The target is an AsnC-type transcription regulator from Lactobacillaceae.

Target sequence: MDKTDLKILNALQADARISLKALADQCFISSPAISARITRLKKSGIIRDYQANLNFEKLNYHIKAYIQLQLEPTQKERFYPFVAGIPNILECDCITGEYSQILKVIFESTQALDEFVNQLQTFGKTSTQIVFSTSVPNRGLTLPDDHDMSKINH

Starting binder sequence: SRSQRLMRALYEELDRALPEEDRRLASYTYRPYVAFGMTRELARRVFRFFWAIGKEVEGARGIFRALARELF

Here is the predicted structure of the unmutated complex.
Amino acid sequence: MDKTDLKILNALQADARISLKALADQCFISSPAISARITRLKKSGIIRDYQANLNFEKLNYHIKAYIQLQLEPTQKERFYPFVAGIPNILECDCITGEYSQILKVIFESTQALDEFVNQLQTFGKTSTQIVFSTSVPNRGLTLPDDHDMSKINH
Amino acid sequence: SRSQRLMRALYEELDRALPEEDRRLASYTYRPYVAFGMTRELARRVFRFFWAIGKEVEGARGIFRALARELF
């Protein structure tokens, strides 16, 4: 991972539709060199995929919530396939603390959320937090310069 | 499509044969599969859940086999 790779990653996080030519210009290398670096970054798994970042409110998905679940050990086998099949779940993570799972979900209404929570309670105790507002939306992470990071590690 | 007809047949057999708790989960999983266009990717995810709850349902065994051939 060098400075050029970091520039490419930062540019892609800001605009995944940036052209190879624009990246080449910003990085002072050829377009084929940019393409080769992107291919390597994908093959190594650093770049997972490209996804559009949608405004769900404008698509009538008005309810964003976080649900914590204390997953009962006997429910693990059916839990993970269940959540994998529910499109309204944006993220499901194993966490520390009293609850073992946290789900980030999006629904059209509180009634739809309530219905989902009722199903989820089959798997264990839940705690639901509805999001009122989002001050920092989903975004990328600007990666620091390698030179600065190496000096900080002292 | 054949996978969509098989998924419906599978859902109907599970709805008939499973205990109430699992029937509710199956129904809740099947509805968004239909609502989101019965795509192949979603069908694979729903298949895996249906397998997790219904692999021992004798009447579903042939449907599982046929649907697995279509999806995988």

All structures and outcomes here are computed predictions, so experiments might show something different.

## Round 1

Problem: The starting design is the first baseline. What does A to K at position 35, in the binder's second helix, do?

Solution: The substitution is predicted to be very helpful, and it enters the baseline. Binder A35 has no stable contact with the target, whereas K35 forms a salt bridge with target E108. The long, positive side chain appears to reach an acidic partner that alanine cannot.

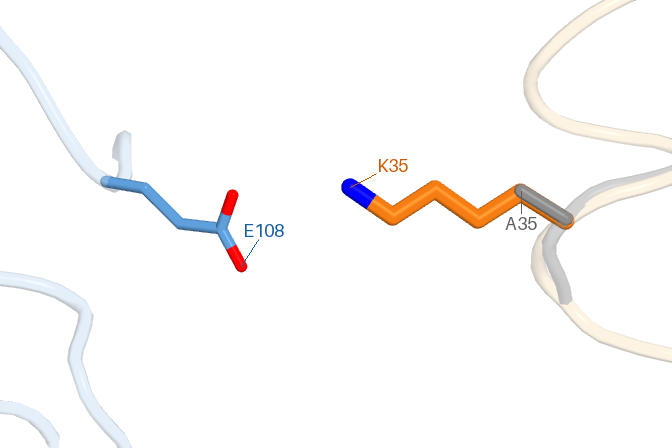
A to K at position 35 beside target E108, with the old side chain gray, the new one orange and target residues blue. Here and below, any dashes link polar atoms that lie close in one sampled model; some don't hold up in repeat predictions, and the text doesn't count them.

## Round 2

Problem: How does the binder fare with E to P at position 21 in its second helix and A to E at position 52 in its third?

Solution: The pair is predicted to be very harmful, so the baseline stays. In the baseline, binder E21 forms a salt bridge with target R78 and touches T122, while binder A52 rests against target R78 and P81. The variant cannot be placed reliably on the target, and neither substitution can be singled out.

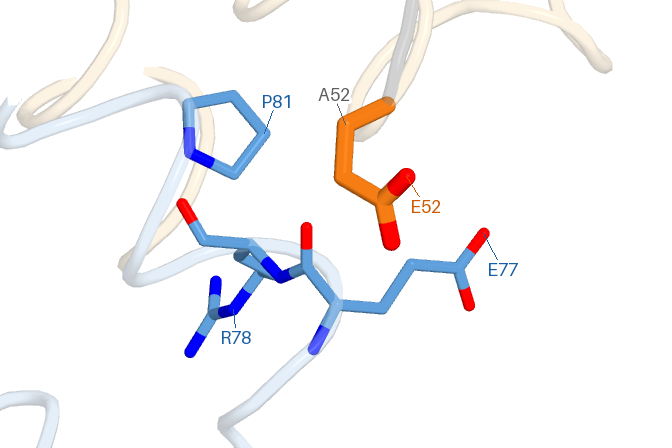
A to E at position 52, overlaid on the baseline pose near target E77, R78 and P81.

## Round 3

Problem: What follows from L to V at position 25 in the second helix, together with R to V at position 48 in the third?

Solution: This combination is predicted to be strongly harmful and is dropped. Binder L25 sits against target F82, T122 and F123, while binder R48 only grazes target P81. No dependable complex emerges for the variant. Valine may fall short of the aromatic patch, and it also favors helices less than either original residue.

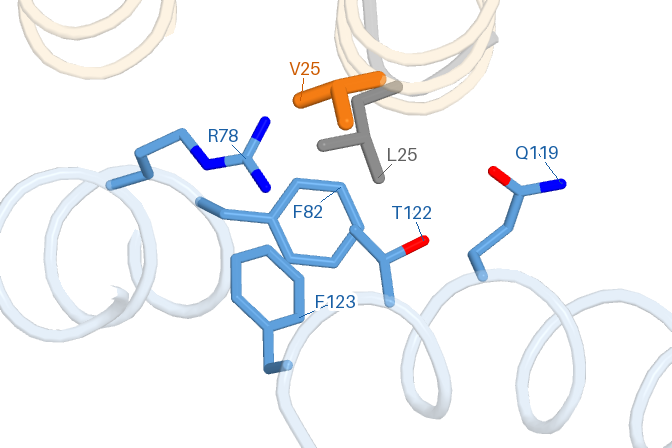
L to V at position 25, overlaid on the baseline pose near target R78, F82, Q119, T122 and F123.

## Round 4

Problem: What happens with A to E at position 52 alone?

Solution: It is predicted to be harmless, with no real gain, and the baseline keeps A52. Alanine touches target R78 and P81, whereas glutamate lies against target R78 and the like-charged E77. Binder K55 also loses its salt bridge to target E77. The neighboring positive arginine may offset some of the repulsion.

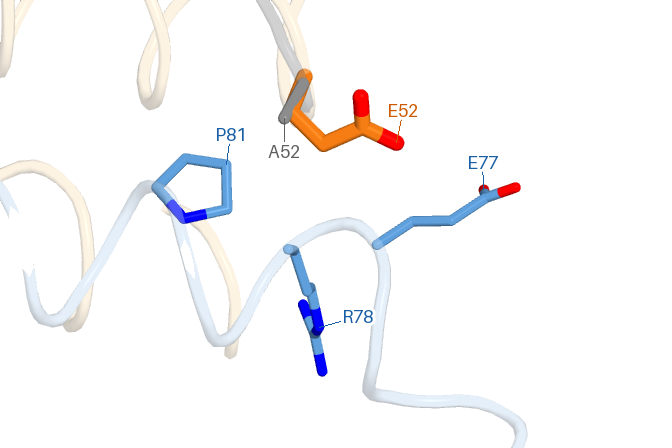
A to E at position 52 with target E77, R78 and P81.

## Round 5

Problem: The second helix receives E to R at position 21 and L to F at position 25. What is the effect?

Solution: The predicted effect is very harmful, and neither is kept. Binder E21 pairs with target R78, and binder L25 fits against target F82, T122 and F123, but the variant's placement is uncertain. Arginine could repel target R78, or the rigid phenylalanine ring could crowd the patch. This round cannot separate the two.

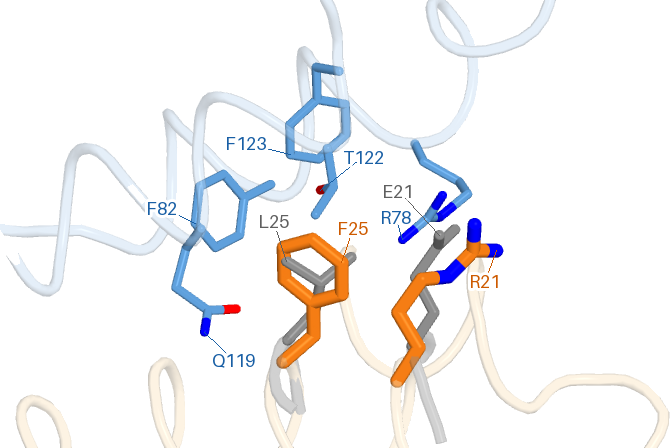
E to R at position 21 and L to F at position 25 with target R78, F82, Q119, T122 and F123.

## Round 6

Problem: What comes of R to P at position 31 in the second helix, plus A to I at position 52 in the third?

Solution: Together they are predicted to be highly harmful, leaving the baseline unchanged. Binder R31 forms a salt bridge with target E115, and binder A52 contacts target R78 and P81. The variant gives no trustworthy contacts to compare. Proline removes the charge and may distort the helix, though isoleucine's branched bulk could also contribute.

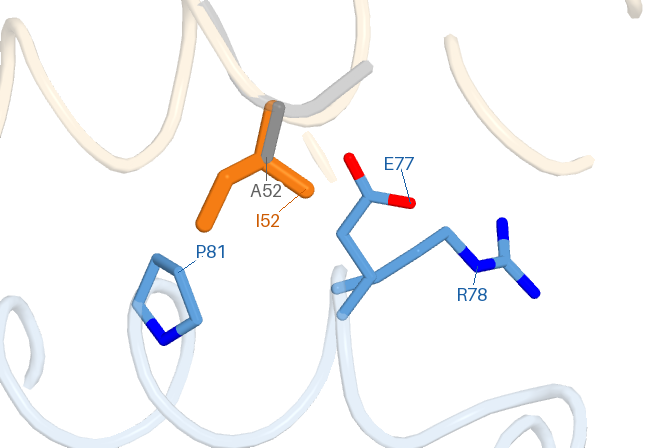
A to I at position 52, overlaid on the baseline pose near target E77, R78 and P81.

## Round 7

Problem: How does E to P at position 21 behave by itself?

Solution: Alone it is predicted to be harmless, about level with the baseline, and it is not adopted. Binder P21 still touches target T122 but gives up the salt bridge to R78. Binder R24 may compensate by meeting target Q119 and hydrogen bonding to T122. Each substitution from round 2 is therefore tolerated separately, although the pair is not.

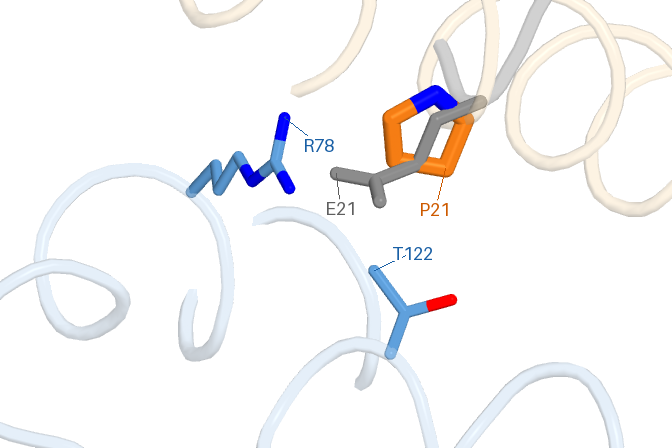
E to P at position 21 with target R78 and T122.

## Round 8

Problem: What does I to Q at position 53, in the third helix, do?

Solution: This substitution is predicted to be very harmful, so isoleucine stays. Binder I53 leans on target R78, and with glutamine the binder has no convincing placement. Arginine's side chain has a hydrocarbon stretch that a nonpolar neighbor can cover, a job that polar glutamine probably does less well.

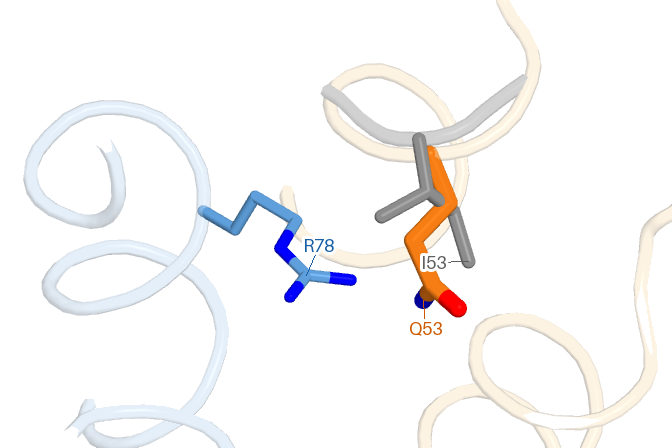
I to Q at position 53, overlaid on the baseline pose near target R78.

## Round 9

Problem: How does the binder fare with P to S at position 32 in its second helix and R to N at position 45 in its third?

Solution: The pair is predicted to be very helpful, and both join K35 in the baseline. Binder P32 rests on target P87, while S32 only brushes target G85, I86 and P87. Binder N45 keeps arginine's contact with target A84 and adds a hydrogen bond to its backbone. Binder F36 also gains contact with target N88. Removing proline may relax the helix, and the hydrogen bond may help, but neither substitution is tested alone.

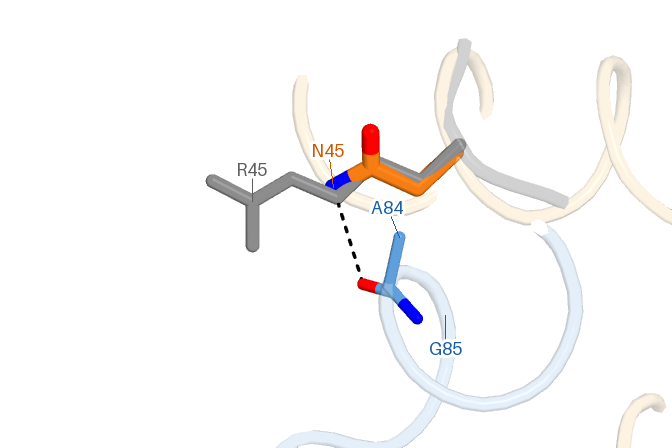
R to N at position 45 with target A84 and G85.

## Round 10

Problem: What happens with N to Y at position 45?

Solution: Tyrosine is predicted to be harmless but no improvement, and N45 remains. Binder Y45 lies against target A84 and G85, without asparagine's hydrogen bond to the A84 backbone. Either the ring's broader contact makes up for that bond, or the bond contributes little.

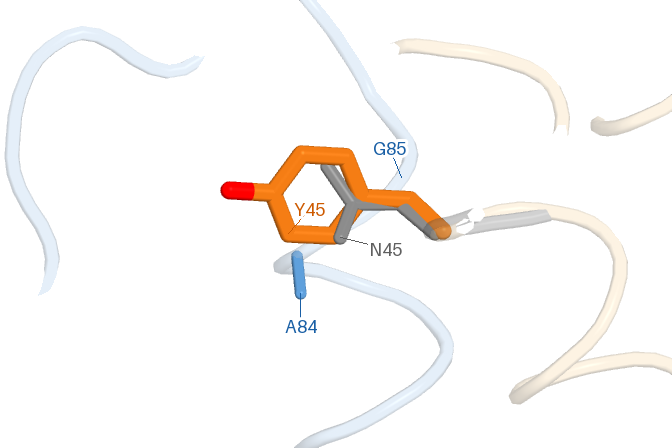
N to Y at position 45 with target A84 and G85.

## Round 11

Problem: What follows from S to M at position 32 in the second helix, with F to D at position 49 in the third?

Solution: These substitutions are predicted to be severely harmful and are discarded. Binder S32 lightly touches target G85, I86 and P87, while binder F49 nestles against target R78, P81 and F82. The variant has no reliable bound arrangement. Putting a small, charged group on this largely nonpolar surface is a plausible cause, although methionine may share the blame.

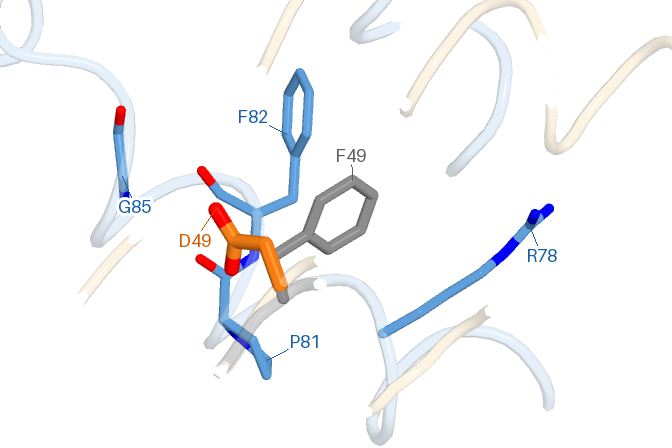
F to D at position 49, overlaid on the baseline pose near target R78, P81, F82 and G85.

## Round 12

Problem: The second helix receives D to E at position 22 and R to L at position 24. What is the effect?

Solution: The pair is predicted to be harmless, and with nothing gained the baseline stands. Binder E22 forms the same salt bridge to target R78 as D22, suggesting that charge matters more than length here. At position 24, arginine and leucine alike only skim target Q119. Binder A52 picks up contact with target R78, without evident benefit.

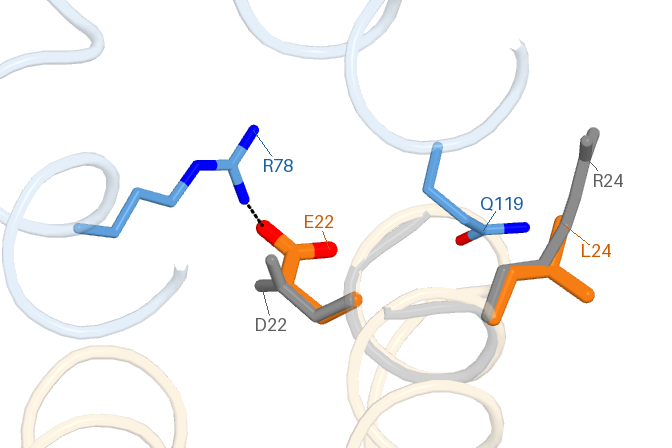
D to E at position 22 and R to L at position 24 with target R78 and Q119.

## Round 13

Problem: What comes of Y to F at position 28 in the second helix, plus N to R at position 45 in the third?

Solution: The predicted result is neutral, and neither is carried forward. Binder F28 keeps tyrosine's contacts with target F82, I86, E115, F116 and Q119, so the hydroxyl seems dispensable. Binder R45 touches target A84 but loses the backbone hydrogen bond. Tolerating arginine's return hints that S32 matters in round 9, though the accompanying substitution leaves this unproven.

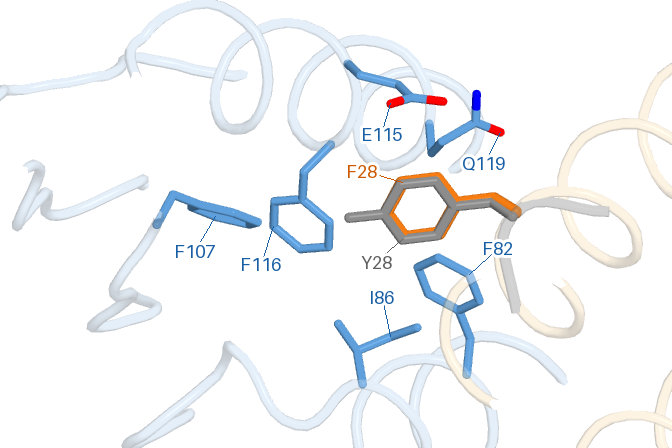
Y to F at position 28 with target F82, I86, F107, E115, F116 and Q119.

## Round 14

Problem: What does F to I at position 36, in the second helix, do?

Solution: It is predicted to be harmful, and the baseline keeps F36. Phenylalanine spans target P87 and N88, whereas isoleucine reaches only P87. Binder F49 also loses contact with target R78. The broad ring probably covers this target loop better and may help seat the neighboring helix.

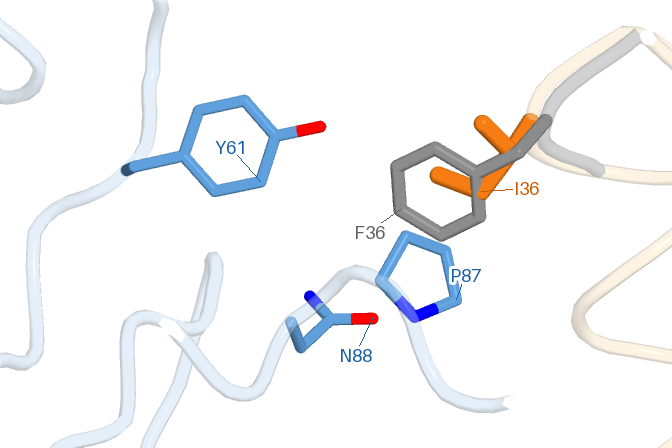
F to I at position 36 with target Y61, P87 and N88.

## Round 15

Problem: How does the binder fare with F to I at position 49 and I to L at position 53, both in its third helix?

Solution: The combination is predicted to be very harmful and is set aside. Binder I49 still meets target P81 and F82 but trades R78 for G85, while binder L53 preserves the contact with target R78. Elsewhere, binder L25 loses target T122 and binder A52 loses target P81. Both substitutions remain nonpolar, which points to shape as the difficulty without showing which position is responsible.

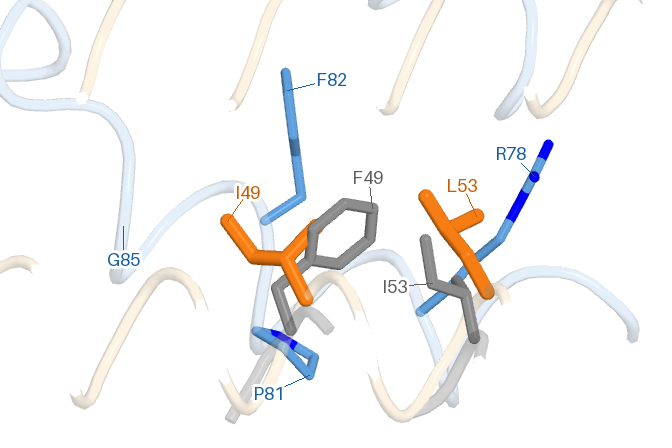
F to I at position 49 and I to L at position 53 with target R78, P81, F82 and G85.

## Round 16

Problem: What happens with F to H at position 36 and N to V at position 45?

Solution: Together they are predicted to be strongly harmful, so the baseline holds. Binder F36 covers target P87 and N88, and binder N45 hydrogen bonds to target A84, but neither replacement keeps a lasting contact. Binder L25, F49 and A52 also lose target T122, R78 and P81, respectively. Such widespread losses suggest that the binder shifts, perhaps because histidine is more polar or because valine suits the helix poorly.

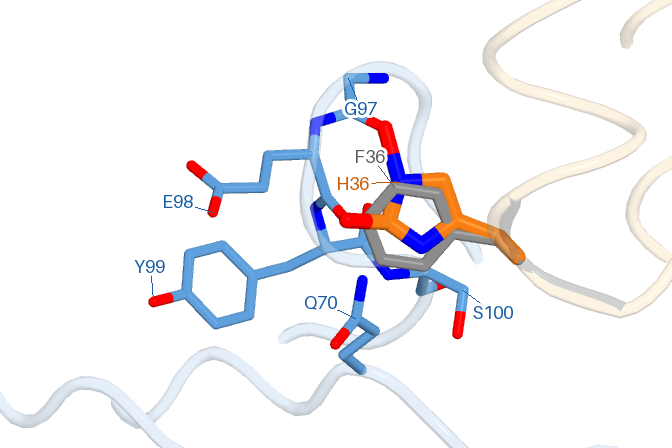
F to H at position 36, with the baseline binder overlaid on the variant's pose near target Q70, G97, E98, Y99 and S100.

## Round 17

Problem: What is the effect of F to W at position 49?

Solution: Tryptophan is predicted to be very harmful and is not kept. Binder W49 retains phenylalanine's contacts with target R78, P81 and F82 and adds F123, so the contacts do not explain the loss. The larger ring may fit only with strain.

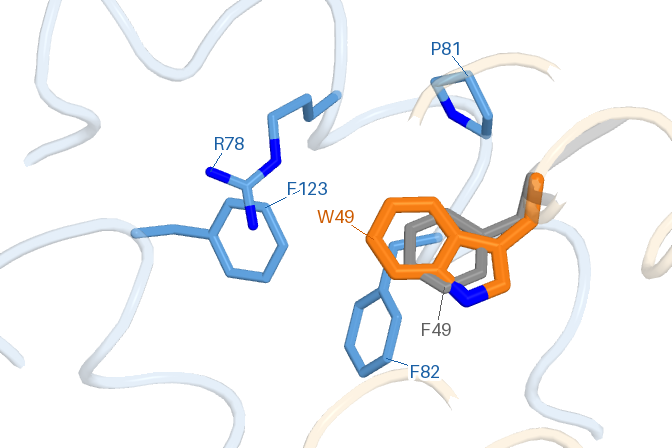
F to W at position 49 with target R78, P81, F82 and F123.

## Round 18

Problem: What does F to Q at position 49 do?

Solution: The substitution is predicted to be highly harmful, and F49 stays. Without the ring against target R78, P81 and F82, the binder cannot be positioned with any certainty. Flexible, polar glutamine probably lacks both the shape and the nonpolar surface this site favors.

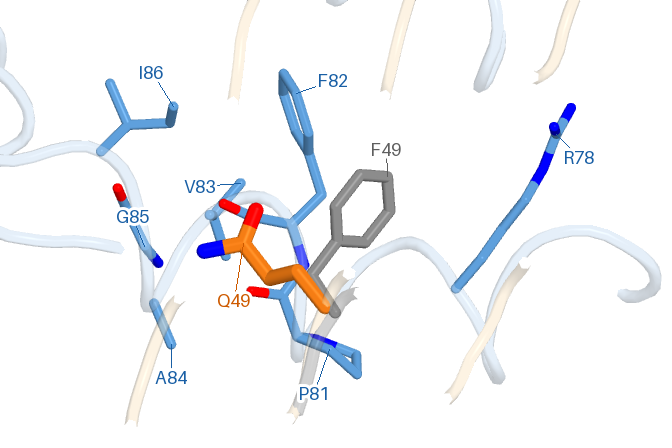
F to Q at position 49, overlaid on the baseline pose near target R78 and P81 through I86.

## What the predictions favor

The best design overall carries P to S at position 32, A to K at position 35 and R to N at position 45. It is predicted to be far better than the start, with a confidently modelled interface.

Final binder sequence: SRSQRLMRALYEELDRALPEEDRRLASYTYRSYVKFGMTRELARNVFRFFWAIGKEVEGARGIFRALARELF

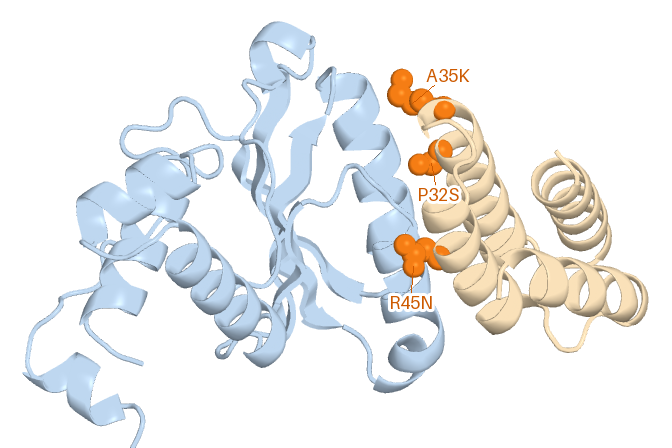
The whole final complex, with the target pale blue, the binder pale orange and side chains that differ from the start as orange spheres.

The predictions favor a closely fitted nonpolar core around target F82, formed by binder L25, an aromatic ring at position 28 and F49. Position 28 accepts tyrosine or phenylalanine, whereas every variant that replaces F49 fares much worse. Beside this core, binder I53 suits target R78, and binder F36 suits the target loop at P87 and N88.

Around the edge, the clearest predicted gain comes from a positive side chain, binder K35, facing target E108. Either acidic residue at binder position 22 pairs with target R78. Binder S32 and N45 are favored as a pair, although position 45 also tolerates tyrosine or arginine.

The predictions argue against polar residues at binder positions 49 and 53, a larger ring at 49 and a smaller side chain at 36. Resizing binder L25 or placing proline at position 31 also looks risky, though the evidence comes only from paired substitutions. Binder P21 and E52 are best not combined, even though each is predicted to be harmless alone.